# Shaping a minibinder for a clostridial nucleotidyltransferase

A tyrosine stands out from a helix in the middle of this binding site, offering a ring to lean on and a hydroxyl for hydrogen bonding. It belongs to our target, a predicted nucleotidyltransferase from Clostridia, or possibly one domain of it.

Target sequence: MNELMRVNLDPVVEQVKAALQNFPQVAGAYLFGSILGPCRPDSDIDLGLILEPGIILDSAESDQLEAAISLLLPPYEGHPYDIVLVNPEKPLFAFRVIKEGKLIYARNMERITDVMEYVSRRYADLYPRYRAALEEIFAGVMAGGSGSRTDNGQNQLYTGTGGQHQ

Starting minibinder, 72 residues: HPLTSFEQDIVMLAQFVILLESIIEEKGVGIAEGVEYFKEEVSAKLGGASKGQAFYFAEEVAKLMFEKEAAQ

That tyrosine is the target's Tyr130. Beyond it runs a hydrophobic stripe that includes Leu134, Ile137 and Phe138, while Asp82, Lys90 and Arg96 give the site charge. The binder meets this surface with helices 1 and 3. Every structure and binding verdict here comes from computation, not measurement.

## E21V+G52H

Q: Does E21V+G52H make the starting design less effective at binding the target?

A: No, it is predicted to be far more effective. On binder helix 1, Val21 keeps the glutamate's contact with target Met142 and adds Val141. On helix 3, Gly52 only grazes the target, whereas His52 rests against target Phe32, Asp46 and Phe93 and hydrogen-bonds to Asp46 and Asp82. The binder shifts, and its Lys51 gains a salt bridge to target Asp44.

Valine plausibly suits the greasy stripe, and histidine the mixed aromatic and acidic patch, but we cannot divide the credit. This design becomes the current lead, and both substitutions carry forward.

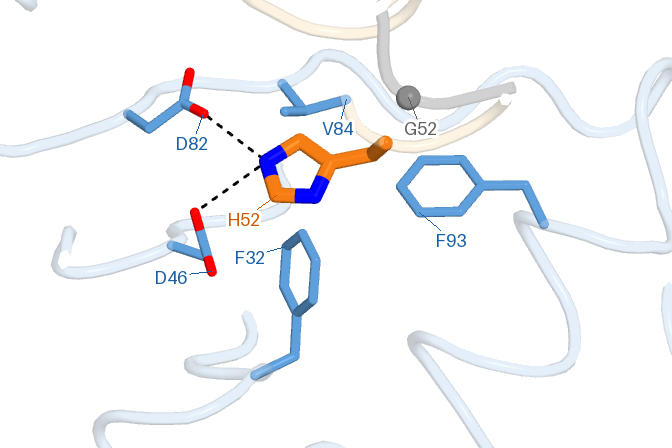
G52H beside target Phe32, Asp46, Asp82 and Phe93, with the old residue gray, the new one orange and the target's residues blue. Only one of the repeated predictions is pictured each time, with dashes for its possible hydrogen bonds; a bond that most other predictions lack is treated as absent in the text.

## E25R

Q: Briefly, what does E25R do for binding?

A: It has no clear predicted effect. Glu25 on binder helix 1 lacks a steady partner, while arginine reaches target Met142 as the binder shifts. The added contact apparently earns little, so Glu25 stays.

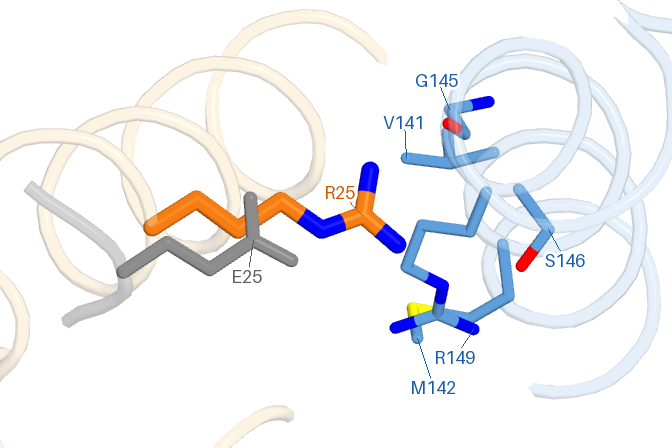
E25R with target Val141, Met142 and Arg149.

## E59D

Q: Compared with the current lead, does the E59D version have improved binding?

A: No, predicted binding is on a par. Aspartate is a carbon shorter than glutamate, yet from binder helix 3 it still forms the salt bridge to target Arg96. Either length seems to serve, and we keep Glu59.

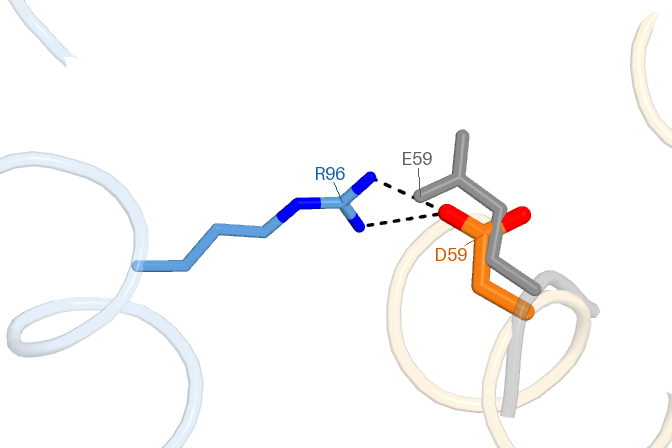
E59D beside target Arg96.

## E60Q

Q: Which word fits the E60Q design's binding, stronger or weaker?

A: Neither; it is modelled as about equal. Glu60 on binder helix 3 hydrogen-bonds to target Tyr127, while glutamine only brushes Tyr127 and Leu134. That bond therefore looks dispensable. The current lead stands.

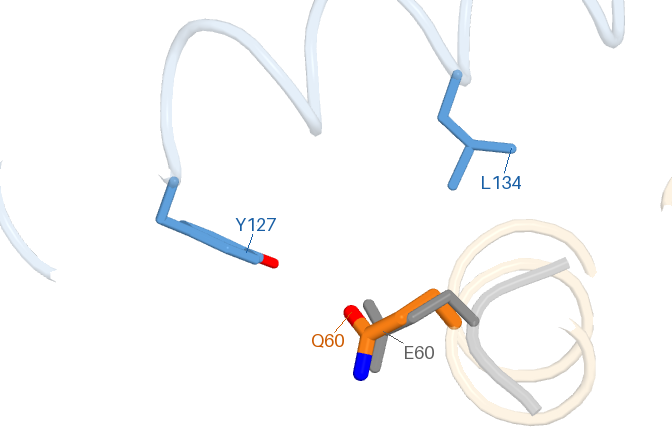
E60Q with target Tyr127 and Leu134.

## F6S

Q: Does F6S sacrifice binding strength?

A: Yes, a great deal of predicted strength. Phe6, early in binder helix 1, lies against target Arg129 and Tyr130, whereas small, polar serine makes no lasting contact. The binder moves, and its Asp9 loses a hydrogen bond to target Tyr130 while its Ile10 and Val21 lose some packing. Nonpolar bulk here probably helps seat the whole helix, and Phe6 remains.

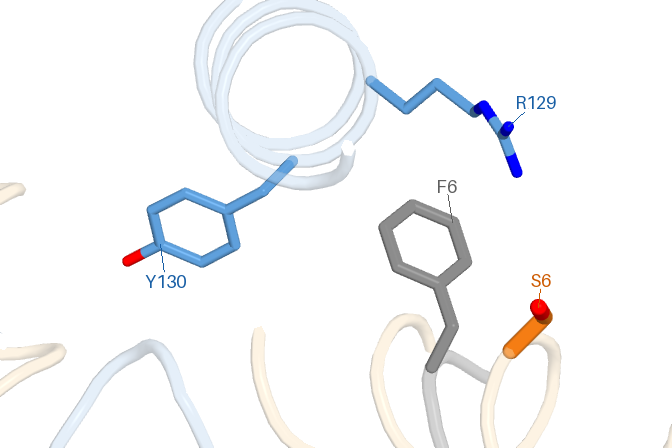
F6S beside target Arg129 and Tyr130.

## D9W

Q: Is binding to the target diminished in the D9W design?

A: Yes, sharply, according to the prediction. Asp9 on binder helix 1 forms a salt bridge with target Lys90 and a hydrogen bond with Tyr130. Tryptophan trades these for packing against target Leu92 and Tyr130, and the binder is displaced. A large ring seems a poor exchange for a compact, well-paired charge, so we keep Asp9.

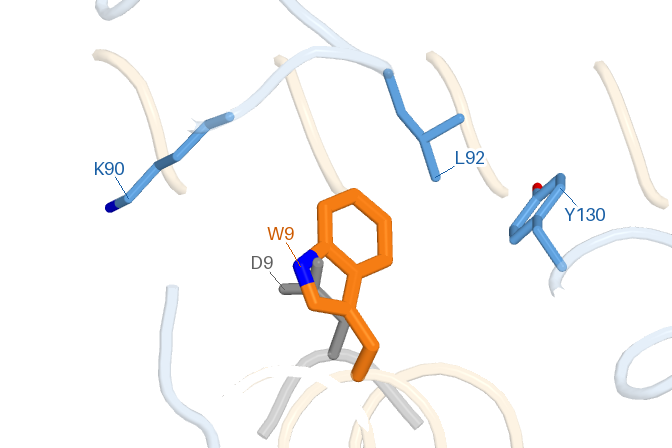
D9W among target Lys90, Leu92 and Tyr130.

## L13M

Q: Does L13M render the binder less effective?

A: No, it is expected to be about equally effective. Leu13 on binder helix 1 touches target Leu134 and Ile137. Flexible methionine does the same and also reaches Tyr130, though binder Ile10 loses its own contact with that ring. New polar contacts from helix 3 bring no evident benefit either. Both aliphatic side chains appear to fit, and Leu13 stays.

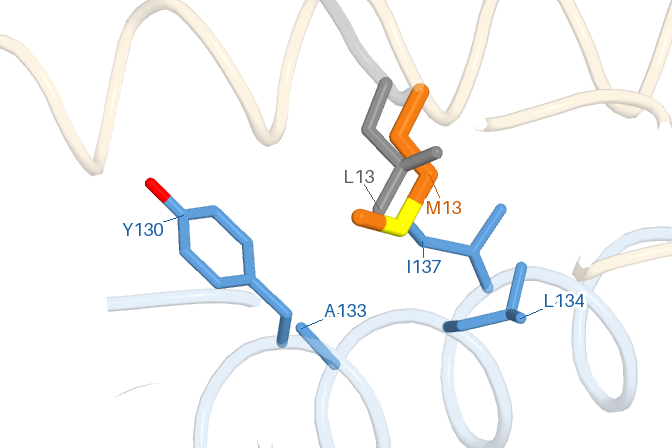
L13M with target Tyr130, Ala133, Leu134 and Ile137.

## D9Y

Q: In brief, how does D9Y affect binding?

A: It severely impairs predicted binding. The binder's new tyrosine leans on target Leu92 but gives up aspartate's polar links to Lys90 and Tyr130. Tryptophan behaves much the same way, so lost charge, excess bulk or both may be responsible. The current lead is unchanged.

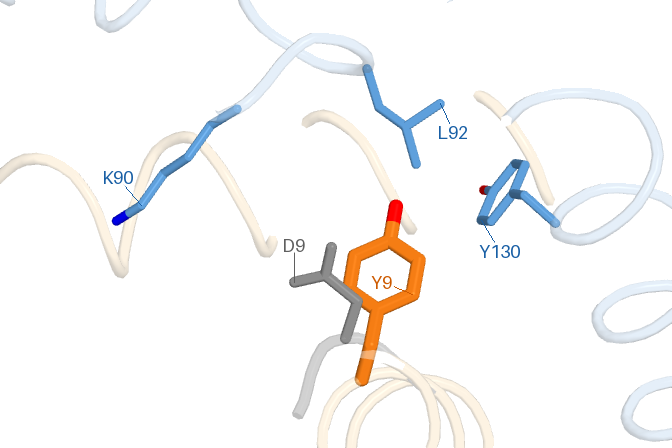
D9Y among target Lys90, Leu92 and Tyr130.

## H52M

Q: Can you tell me whether the H52M version binds better than the current lead?

A: It does not; predicted binding declines. Binder Met52 still fits against target Phe32, Asp46 and Phe93, but it cannot donate histidine's hydrogen bonds to Asp46 and Asp82, and the binder repositions. This suggests that the patch rewards a polar partner for its acids as well as filled space. We retain His52.

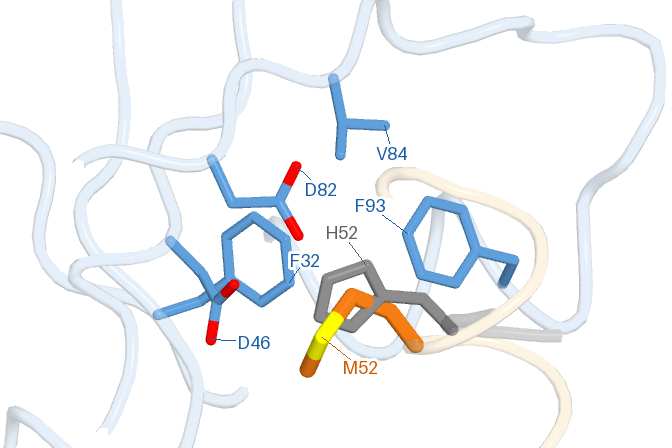
H52M beside target Phe32, Asp46, Asp82 and Phe93.

## L13Y+E67G

Q: Stronger or weaker: which describes binding with L13Y+E67G?

A: Far weaker, as computed. In the current lead, binder Leu13 sits against target Leu134 and Ile137, and Glu67 on binder helix 3 pairs with target Arg131. The new design cannot be placed reliably on the target, so its contacts are unknown. Tyrosine might crowd the interface, and glycine removes a charge and can loosen a helix, but we cannot assign the blame. Neither substitution is kept.

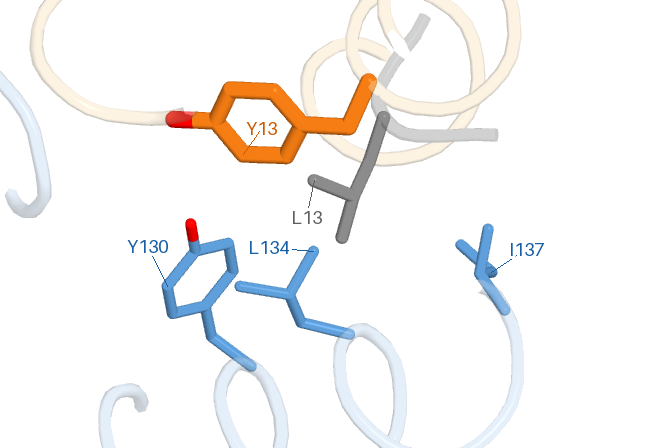
L13Y with target Tyr130, Leu134 and Ile137.

## S5Q

Q: Does S5Q cost any binding strength?

A: No, predicted strength is preserved. Ser5, near the start of binder helix 1, hydrogen-bonds to target Lys90. The longer glutamine merely skims Lys90 and Tyr130 as the binder shifts, so this peripheral bond seems to matter little. Ser5 stays.

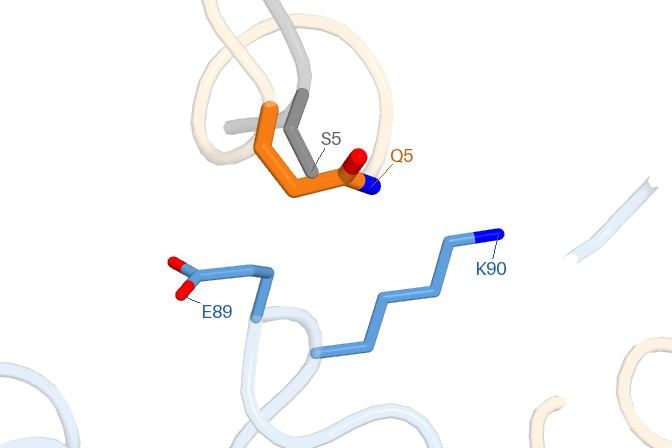
S5Q near target Glu89 and Lys90.

## F16A

Q: Is binding diminished in the F16A design?

A: No, it is predicted to be enhanced. Neither phenylalanine nor alanine at this position on binder helix 1 touches the target steadily, so direct contacts do not explain the result. The binder resettles, with its Lys68 meeting target Phe138 and its Ile10 leaving target Ala133. Removing the ring may let the helices sit more favorably. This design becomes the current lead, carrying Ala16 forward.

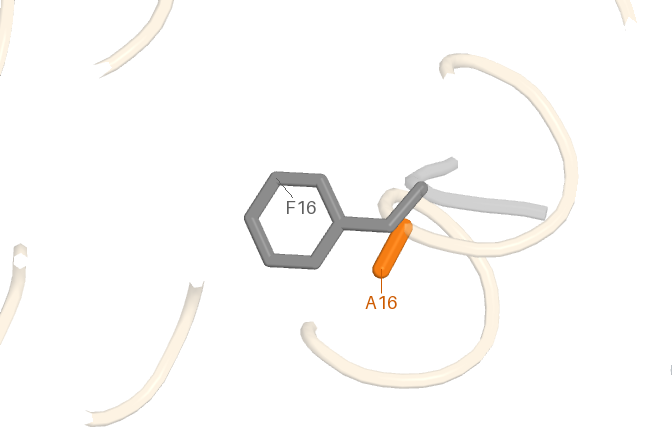
F16A, with no target residue close enough to be drawn.

## E25F+E60F

Q: Does E25F+E60F leave the binder less effective?

A: Yes, it is modelled as less effective. In the current lead, binder Glu25 touches target Gly147, whereas Phe25 finds no regular partner. Binder Phe60 replaces the hydrogen bond to target Tyr127 with packing against Tyr127, Tyr130 and Leu134, and the binder shifts.

Since E60Q gives up that bond harmlessly, bulk at position 60 or an unpartnered ring at position 25 is a likelier cause, though the pair cannot tell us which. Both glutamates stay.

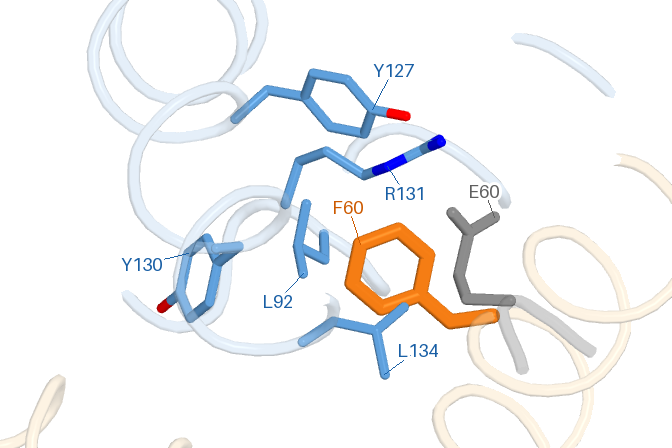
E60F among target Leu92, Tyr127, Tyr130 and Leu134.

## E25R

Q: Briefly, what does E25R do for binding on this background?

A: Again, it has no clear predicted effect. Binder Arg25 gives up glutamate's contact with target Gly147 and only grazes Gly145. Around target Tyr130, binder Leu13, Phe57 and Glu60 gain contact while Asp9 and Ile10 lose it. Position 25 seems indifferent to the sign of its charge, and the current lead stands.

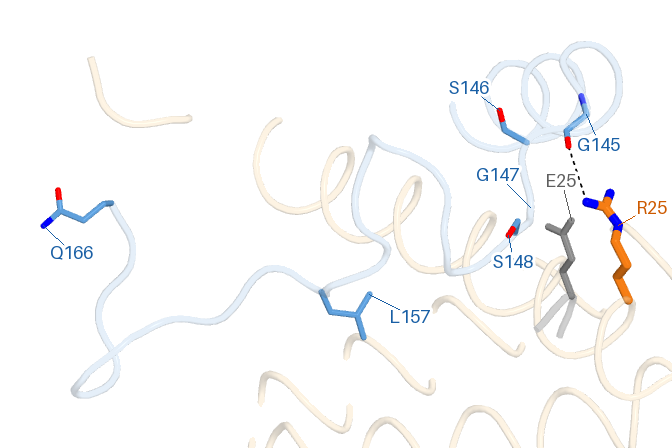
E25R near target Gly145, Ser146, Gly147 and Ser148.

## F57H

Q: Set against the current lead, does the F57H version show improved binding?

A: Yes, predicted binding improves greatly. Phe57 on binder helix 3 rests on target Leu92, while histidine lies against Tyr130 and hydrogen-bonds to it. Binder Asp9 lets go of that tyrosine, but helix 1 gains elsewhere: Ser5 bonds to the backbone of target Glu89, Gln8 bonds to target Lys90, and Phe6 reaches target Leu126.

Histidine probably suits this spot because it offers the tyrosine both a flat surface and a polar partner. This design becomes the current lead, with His57 carried forward.

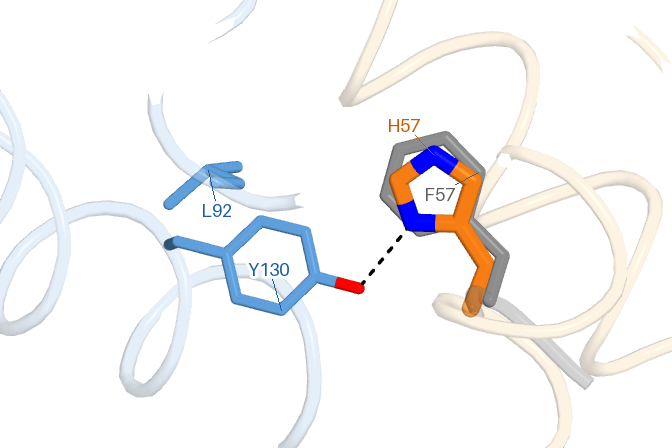
F57H beside target Leu92 and Tyr130.

## F6L

Q: Pick a word for the F6L design's binding: stronger or weaker?

A: Neither; the prediction is about equal. Like phenylalanine, binder Leu6 covers target Leu126, Arg129 and Tyr130, while binder Ile10 trades target Tyr130 for Ala133. Taken with F6S, this suggests that position 6 needs a sizeable hydrophobic side chain, which need not be aromatic. Phe6 stays.

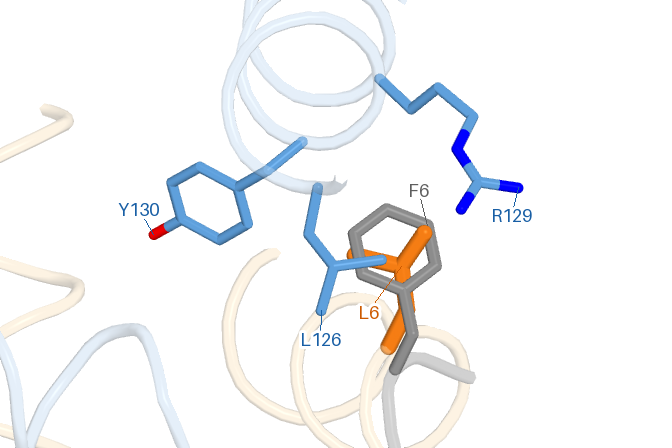
F6L beside target Leu126, Arg129 and Tyr130.

## What this target wants

The best design overall is E21V+G52H+F16A+F57H. It is predicted to bind far better than the start, with a confidently modelled interface.

Final sequence: HPLTSFEQDIVMLAQAVILLVSIIEEKGVGIAEGVEYFKEEVSAKLGGASKHQAFYHAEEVAKLMFEKEAAQ

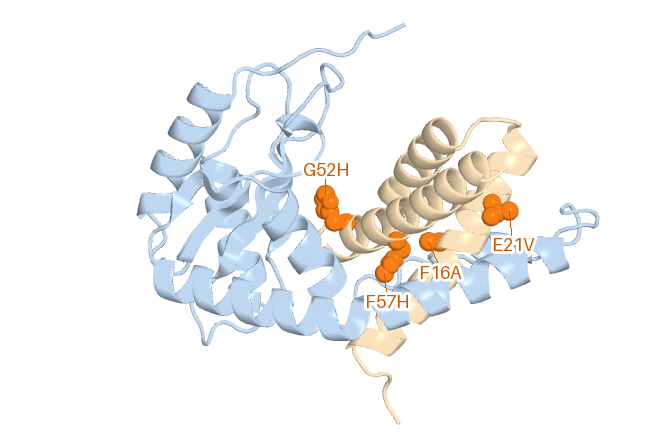
The whole final complex, with the target pale blue, the binder pale orange and the side chains that differ from the start as orange spheres.

The predictions favor a hydrophobic face along the target helix running from Leu126 to Met142. Binder Phe6, Ile10, Leu13, Val17, Val21, Leu64 and Met65 supply much of it, and leucine at position 6 or methionine at position 13 is tolerated.

They also favor side chains that pack and hydrogen-bond at once: binder His52 beside target Asp46 and Asp82, and binder His57 against target Tyr130. Away from direct contact, alanine is preferred to phenylalanine at binder position 16, while positions 5, 25, 59 and 60 accept the polar alternatives tried.

They argue against serine at binder position 6, methionine at 52 and large aromatics at 9, although those aromatics precede His57, alongside which Asp9 simply touches target Leu92. L13Y+E67G and E25F+E60F are disfavored as pairs. In these models, a large ring added to the interface never pays, and the favored designs combine hydrophobic packing with partners for the target's polar groups.